The binder covers a surface on the Toprim domain of Mycobacterium leprae DNA topoisomerase 1 where a helix lies beside a group of loops. The helix presents charged side chains next to a tryptophan, and the loops form a largely nonpolar patch with aspartates at its edges. All structures here are computed, and every effect on binding comes from a model's assessment of the predicted interface, with nothing measured.

Target sequence: RRLVIVESPTKARKLSGYLGSAYIVESSRGHIRDLPRTAADVPAKFKSEPWARLGVNVDADFEPLYIITPEKKSTVTELKGLLQGVDELYLATDGDREGEAIAWHLMQTLKPRVPVKRMVFHEIT

Starting design, an 89-residue minibinder: NLLSWLRRVYVWLLYKPIYRVLERYIIKHGFKKLSDKTVKKLRKAEKKVLESDLSYEEIRKEGRKIYKELLKEVAEEVEEEEEEEEEEQ

A model of the two together, with the target as the first chain:
């Protein structure tokens, strides 16, 4: 079986209708990691840093602090669970820069131990 | 290919923090969002870097350059708006 991750639940339902039963199609529900929005999002390790609330270390070449957003923690847990039951992972987010970033964040967060492929679907029909 | 994908993602992940810093600056001065002009300039700089053969180190240097340029422009916009508000009182 193969796991396919797309950006939205609507796209996941549509793509699932086109793919056979060998595929599990799920949604990341947009971005799973982003810069912190509040101090509560900052990991304890960095809370004492003067740049931590900004999420960007301007003195270190604008090094970003990307975190799993609170509303996406359950999504990440669900995707990790599904990933354990499959033979391959497909990152099928859109081909624009936002979709590419989502695919990157999924790779970094899920740390898959199966083969991973990057796919872009331009049309569903 | 994989290298092209990694480069595109790296450039975006580096430039998004620059947007964040500029946005936080203007919000501290009572503005709601960056001007369309500023956003377009930053997107144009990002595209220029993507189309180049620059190394990752050179990409970071270009990011610092565009940040300094845009911060100066945004600071001037803030000063102009604050002067207009004072005159209207």
């Amino acid at each position: 079986r193969r796991l396919v991750i797309v950006e939205s639940p609507t796209k996941a339902r549509k793509l699932s209708g086109y793919l056979g039963s060998a595929y599990i199609v799920e949604s990341s529900r947009g971005h799973i990691r982003d810069l912190p929005r509040t101090a509560a999002d900052v990991p304890a390790k960095f809370k004492s840093e003067p740049w931590a609330r900004l999420g960007v270390n301007v003195d270190a070449d604008f090094e970003p602090l990307y975190i799993i957003t609170p509303e996406k923690k359950s999504t990440v847990t669900e995707l990790k669970g599904l990933l354990q039951g499959v033979d391959e992972l497909y990152l099928a987010t859109d081909g624009d820069r936002e979709g590419e970033a989502i695919a990157w964040h999924l790779m970094q967060t899920l740390k898959p131990r199966v083969p991973v492929k990057r796919m872009v679907f331009h049309e569903i029909t | 290919n994989l290298l092209s994908w990694l480069r595109r993602v790296y450039v975006w992940l580096l430039y998004k923090p620059i947007y964040r810093v500029l946005e936080r600056y203007i919000i501290k001065h009572g503005f709601k969002k960056l001007s369309d002009k500023t956003v377009k300039k930053l997107r144009k700089a990002e595209k220029k870097v993507l189309e180049s053969d620059l190394s990752y180190e050179e990409i970071r240097k270009e990011g610092r350059k565009i940040y300094k340029e845009l911060l100066k422009e945004v600071a001037e916009e803030v000063e102009e708006e604050e002067e207009e508000e004072e005159e209207e009182q």

The binder's first helix makes most of the contacts, running from Trp5 against target Trp104 to Arg24 against target Leu54. Its second helix approaches target Arg97, and its third meets target Asp61 and Phe62. Every swap is made in the binder, starting from the best design so far, and is judged against that design.

The first step swaps valine 9 to phenylalanine, and predicted affinity is lower. Val9, in the first helix, rests against target Glu100 and Trp104, whereas the phenylalanine variant cannot be placed reliably on the target. The ring may be too large for the space that valine fills. Valine stays.

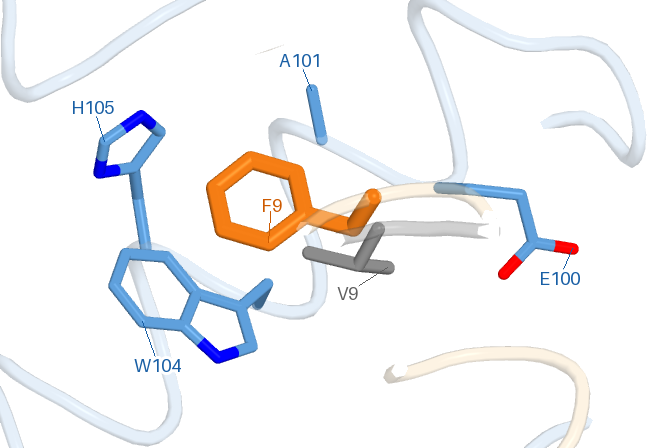
Valine 9 to phenylalanine near target Glu100 and Trp104, with the old side chain gray, the new one orange and target residues blue. In every panel, a dashed line is a polar contact in that particular model; the text counts only contacts that most of the models share.

One helical turn along, tryptophan 12 to tyrosine is expected to enhance affinity. Both rings lie against target Arg97 and Glu98, but tyrosine also reaches target Ala101, suggesting that a smaller ring fits this helix more closely. Elsewhere, binder Leu14 replaces Val21 against target Phe62, and binder Arg43 settles against target Arg97. This becomes the best design so far.

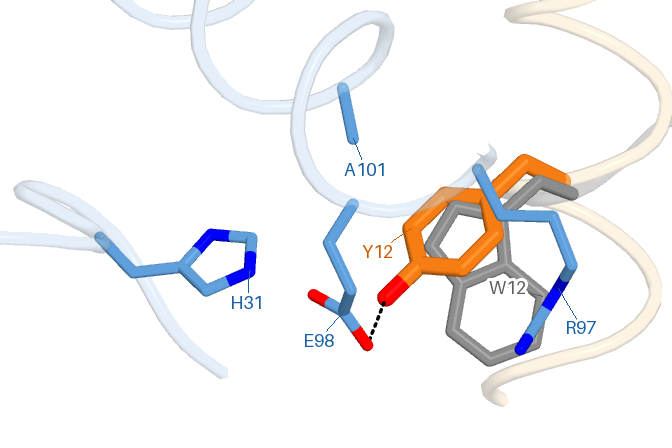
Tryptophan 12 to tyrosine, with target Arg97, Glu98 and Ala101.

Swapping arginine 8 to glutamate is predicted to weaken binding greatly. Arg8, in the first helix, forms a salt bridge with target Glu100, and with the charge reversed the model finds no dependable binding arrangement. Repulsion between two carboxylates is a likely cause. The swap is dropped.

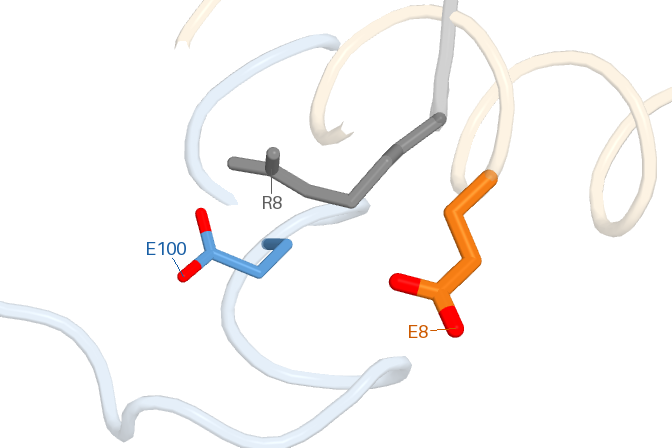
Arginine 8 to glutamate, opposite target Glu100.

In the second helix, arginine 43 to glutamine is predicted to be harmful. Arg43 touches target Arg97 despite their like charges, so a neutral side chain might seem a relief, yet the variant's position on the target becomes uncertain. The contacts do not explain this result, and Arg43 remains.

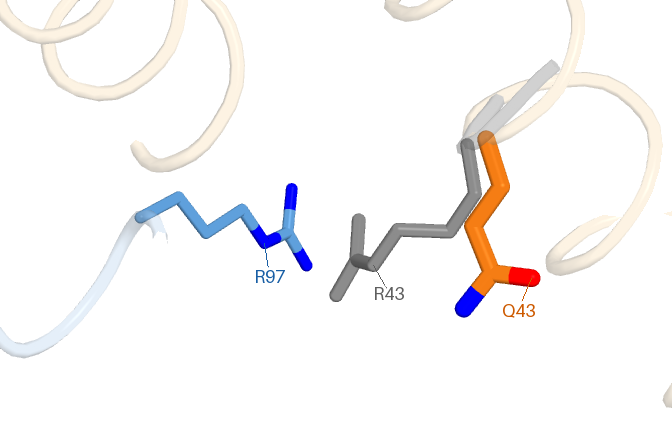
Arginine 43 to glutamine, beside target Arg97.

Changing asparagine 1 to glycine leaves predicted affinity about the same. Neither residue holds a steady contact with the target from this loop at the start of the chain. The swap is not carried forward.

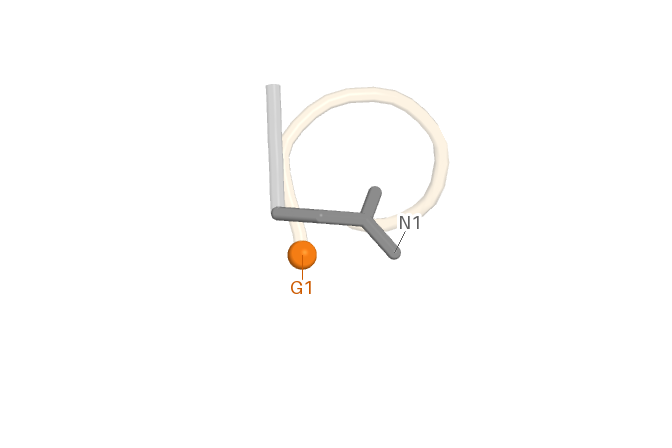
Asparagine 1 to glycine, with no target residue close enough to draw.

The next step combines arginine 24 to methionine with glutamate 46 to asparagine, and predicted affinity is much lower. Binder Arg24 lies against target Leu54, while Glu46, in the binder's second helix, touches target Arg97 and pairs with its charge. The variant has no reliable placement. Losing that salt bridge could matter, but the two effects cannot be separated, and both swaps are discarded.

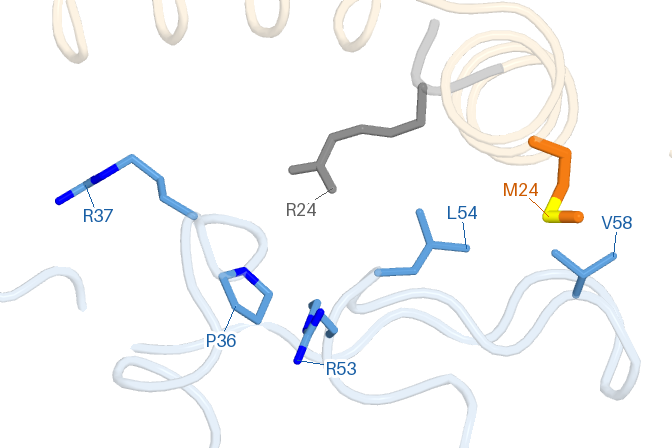
Arginine 24 to methionine near target Arg53 and Leu54, with the variant laid onto the earlier design's pose.

Arginine 8 to lysine is predicted to be harmless, with no clear gain. The salt bridge to target Glu100 gives way to glancing contact with that residue and target Gly95. Binder Val21 regains target Phe62, and binder Arg43 eases away from target Arg97. Set beside the glutamate result, this suggests that a compatible charge matters more here than an exact ion pair. Arginine is retained.

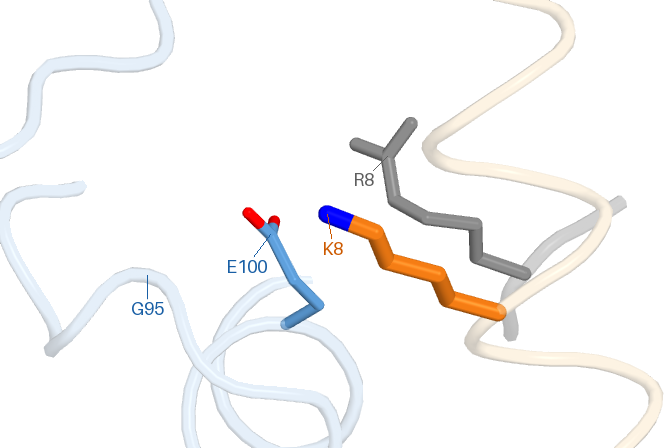
Arginine 8 to lysine, with target Gly95 and Glu100.

In the third helix, arginine 64 to lysine makes little difference to predicted affinity. Lysine preserves the salt bridge with target Asp61 and also rests against it, so either positive side chain appears to serve. Binder Val21 takes over from Leu14 against target Phe62. The best design so far keeps Arg64.

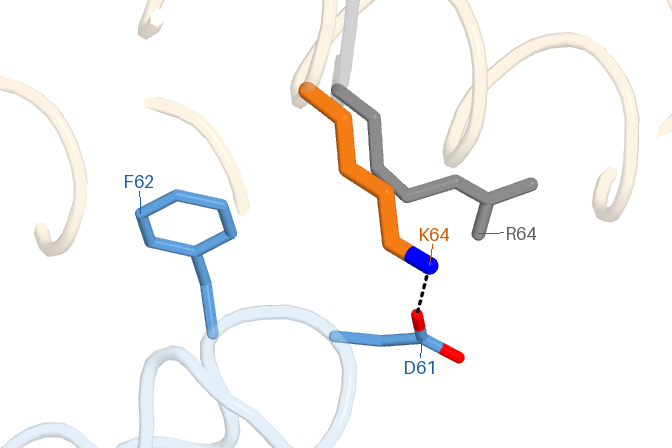
Arginine 64 to lysine, with target Asp61 and Phe62.

Together, tyrosine 12 to arginine and isoleucine 18 to asparagine are expected to reduce affinity sharply. Binder Tyr12 covers target Arg97, Glu98 and Ala101, and binder Ile18 meets target Phe62; after the swaps, no trustworthy complex emerges. One swap brings a positive charge toward an arginine and the other sets a polar amide against a nonpolar ring, so either or both could be responsible. Neither is kept.

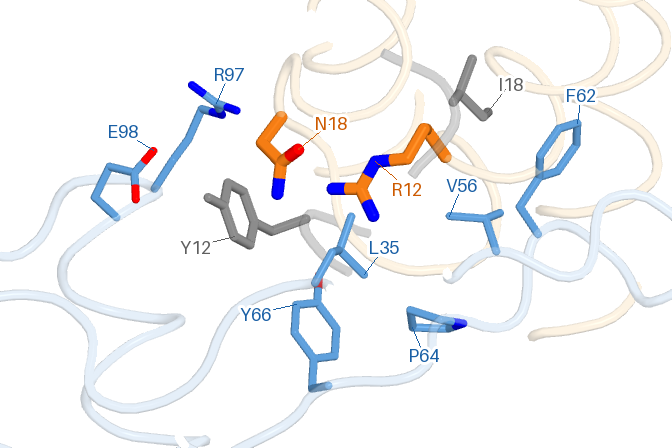
Tyrosine 12 to arginine and isoleucine 18 to asparagine near target Arg97 and Phe62, overlaid on the earlier design's pose.

With arginine 64 to asparagine, predicted affinity is lower. The short, neutral amide cannot reproduce the salt bridge to target Asp61, and the model is unsure where the binder sits. Since lysine is tolerated, the position seems to need positive charge, reach or both. Arginine stays.

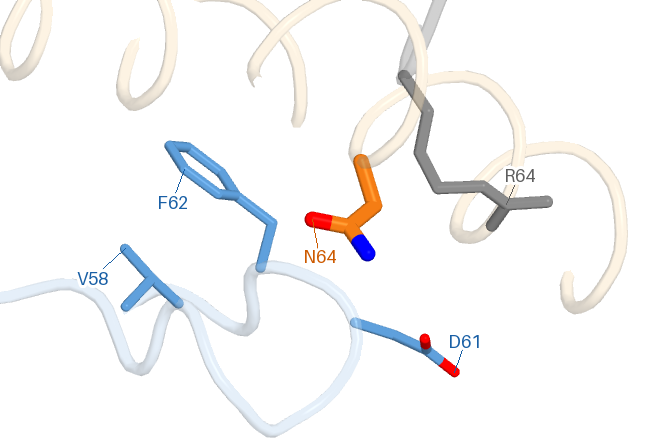
Arginine 64 to asparagine, with target Val58, Asp61 and Phe62.

Back in the first helix, leucine 13 to tyrosine is predicted to weaken binding. Leucine touches target Tyr66, and the new ring adds target Pro64 and Trp104, while binder Arg43 loses its packing against target Arg97. These contacts offer no clear explanation, but they show that touching more residues need not improve a design. Leu13 is retained.

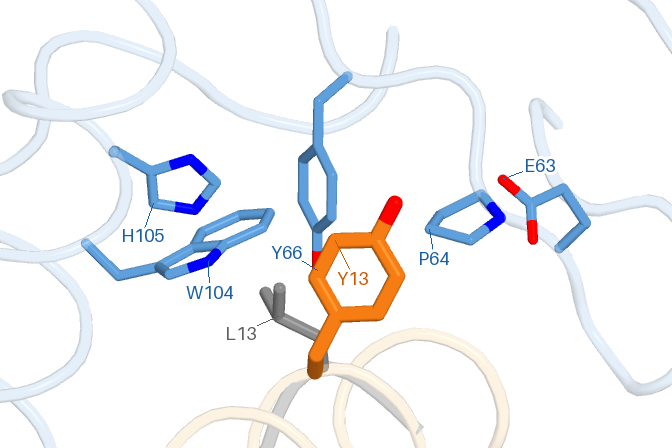
Leucine 13 to tyrosine, among target Pro64, Tyr66 and Trp104.

Tyrosine 12 to histidine is expected to leave affinity roughly unchanged. Histidine gives up target Glu98 but keeps target Arg97 and Ala101. Both single rings reach the alanine that tryptophan misses, which supports the idea that a compact aromatic suits this spot. Tyrosine stays.

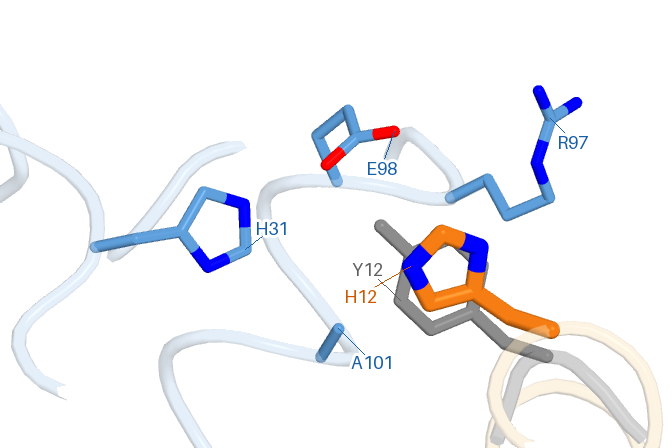
Tyrosine 12 to histidine, with target Arg97, Glu98 and Ala101.

Pairing valine 9 to asparagine with arginine 64 to glutamate is predicted to be very harmful. Binder Val9 sits against target Glu100 and Trp104, and binder Arg64 pairs with target Asp61, but the variant cannot be positioned with any certainty. A polar group in a packed site and an acid facing an acid are both plausible liabilities, though this step isolates neither. Both swaps are dropped.

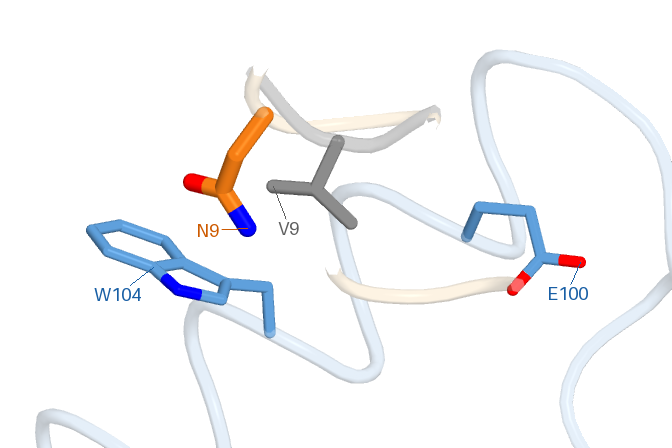
Valine 9 to asparagine near target Glu100 and Trp104, with the variant superimposed on the earlier design's pose.

Midway along the first helix, proline 17 to leucine is predicted to strengthen binding greatly. Proline touches target Val56, Phe62 and Pro64; leucine keeps the latter two and trades Val56 for target Leu35. Leucine may fill this nonpolar patch better, and it restores the backbone NH that proline lacks, which probably steadies the helix.

Neighboring contacts shift too. Binder Val21 regains target Phe62, and binder Arg24 hydrogen bonds to the backbone of target Leu54. Binder Leu13, Lys16 and Arg20 lose, respectively, packing with target Tyr66, a salt bridge to target Asp34 and a hydrogen bond to the backbone of target Pro36. The Leu17 variant is now the best design so far.

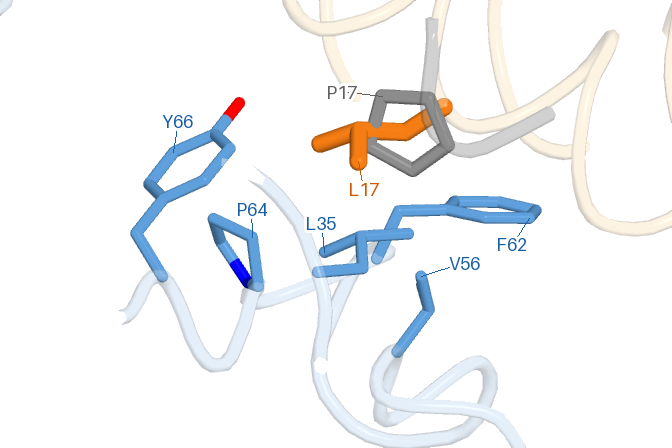
Proline 17 to leucine, among target Leu35, Val56, Phe62 and Pro64.

Arginine 60 to histidine, in the third helix, is expected to reduce affinity. Both residues touch target Asp61, but a mostly neutral histidine may complement that acid less well. Binder Arg20 also trades a salt bridge with target Asp34 for a hydrogen bond to the backbone of target Pro36, and binder Arg24 loses its hydrogen bond to target Leu54, so the cause may not be local. Arg60 remains.

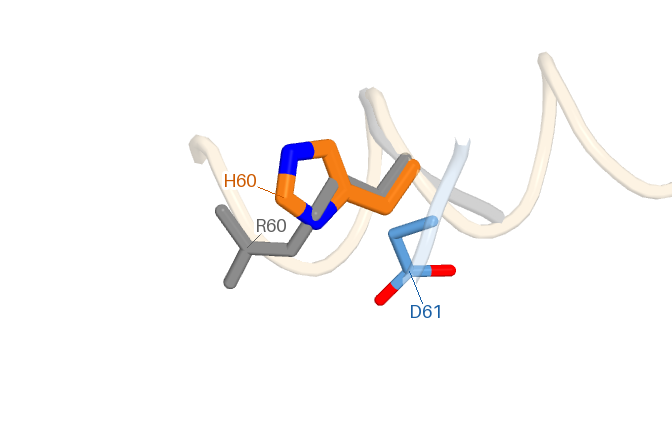
Arginine 60 to histidine, beside target Asp61.

When tyrosine 12 to aspartate accompanies glutamate 46 to aspartate, predicted affinity is far lower. Binder Tyr12 lies against target Arg97 and Ala101, and binder Glu46 forms a salt bridge with the same arginine. The variant yields no convincing bound arrangement, although both new charges complement arginine. The missing ring, the shorter acid or both may be the cause, and the pair is discarded.

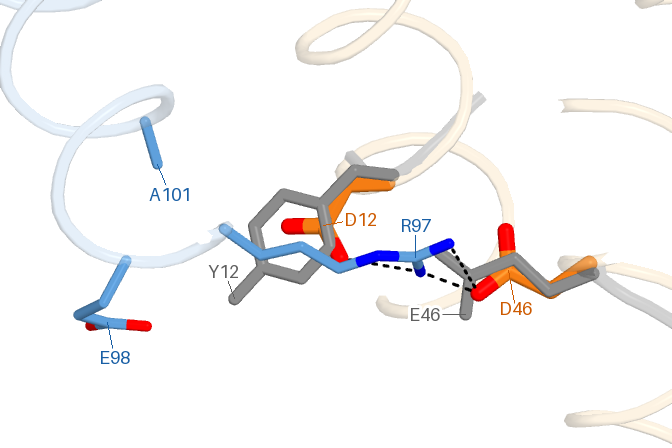
Tyrosine 12 to aspartate and glutamate 46 to aspartate, with target Arg97, Glu98 and Ala101.

Arginine 24 to phenylalanine is predicted to be about neutral. The ring still rests on target Leu54, and binder Arg20 takes over the hydrogen bond to that residue's backbone while releasing target Asp34. Binder Trp5 gains target Arg118 but loses its hydrogen bond to target Glu100, and binder Leu17 leaves target Phe62. The gains and losses may simply balance. The swap is not adopted.

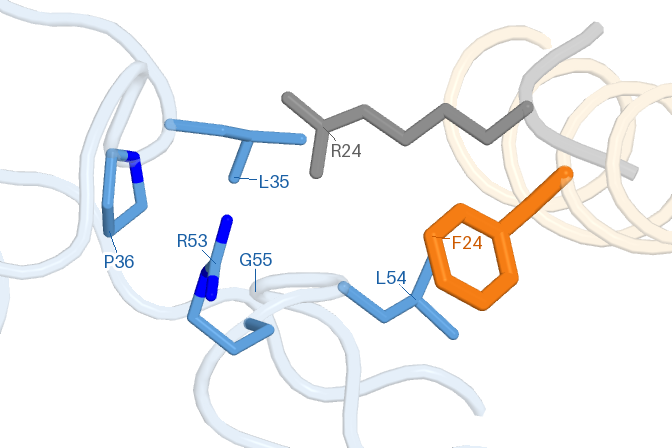
Arginine 24 to phenylalanine, with target Leu35, Arg53 and Leu54.

Lysine 16 to aspartate together with arginine 20 to tryptophan is predicted to be helpful. In the first helix, Lys16 only grazes target His31, whereas Asp16 forms a salt bridge with target Arg97. Binder Trp20 gives up the arginine's salt bridge to target Asp34, stays against target Leu35 and hydrogen bonds to the backbone of target Leu54, as binder Arg24 ceases to do so. Binder Trp5 gains target Arg118, and binder Tyr12 adds a backbone hydrogen bond with target Arg97. The new ion pair and the indole's mix of nonpolar surface and hydrogen bond donor could each contribute. Both swaps are kept.

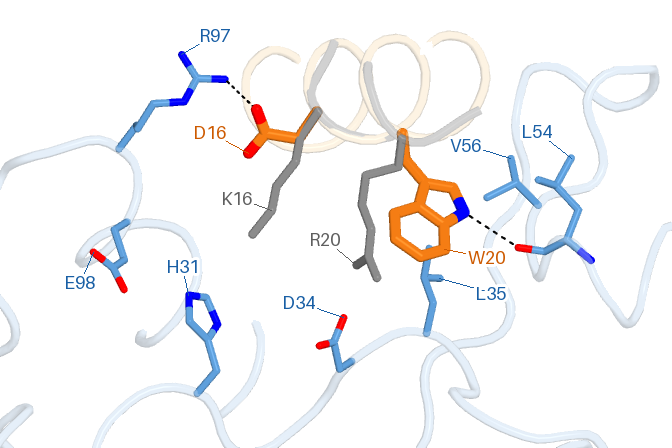
Lysine 16 to aspartate and arginine 20 to tryptophan, with target His31, Asp34, Leu35, Leu54 and Arg97.

This is the best design overall, with much higher predicted affinity than the start and a confidently modelled interface. It carries tryptophan 12 to tyrosine, lysine 16 to aspartate, proline 17 to leucine and arginine 20 to tryptophan.

Final sequence: NLLSWLRRVYVYLLYDLIYWVLERYIIKHGFKKLSDKTVKKLRKAEKKVLESDLSYEEIRKEGRKIYKELLKEVAEEVEEEEEEEEEEQ

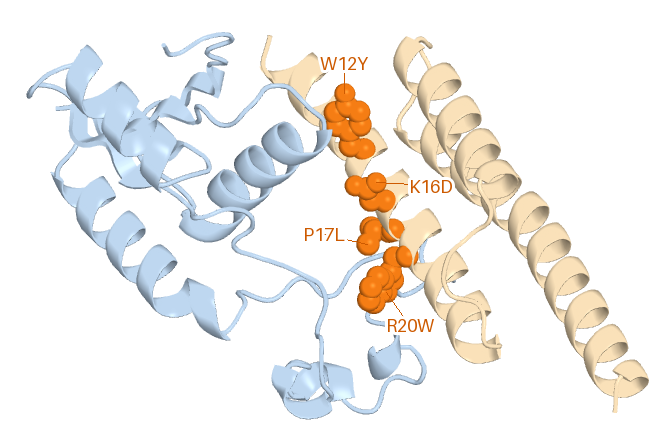
The whole final complex, with the target pale blue, the binder pale orange and side chains that differ from the start as orange spheres.

Against this target, the predictions favor a helix that lays nonpolar side chains across the loop patch of target Leu35, Leu54, Val56, Val58, Phe62 and Pro64. Leucine in place of proline at binder position 17 gives the clearest gain, with binder Leu14, Ile18, Trp20, Val21 and Tyr67 completing the cover. Along the target helix, binder Trp5, Val9 and Leu13 gather around target Trp104. The predictions prefer a small nonpolar residue at binder position 9 and a compact ring, tyrosine or histidine, at 12, while 24 accepts either arginine or phenylalanine.

Around this core, they favor positive side chains at binder position 8, facing target Glu100, and at 60 and 64, facing target Asp61. Acids at binder positions 16 and 46 pair with target Arg97, although their value, like that of binder Trp20, rests on combined swaps. The changes to avoid, as predicted, are large rings at binder positions 9 and 13, an acid at 8, and loss of the positive charge at 43, 60 or 64.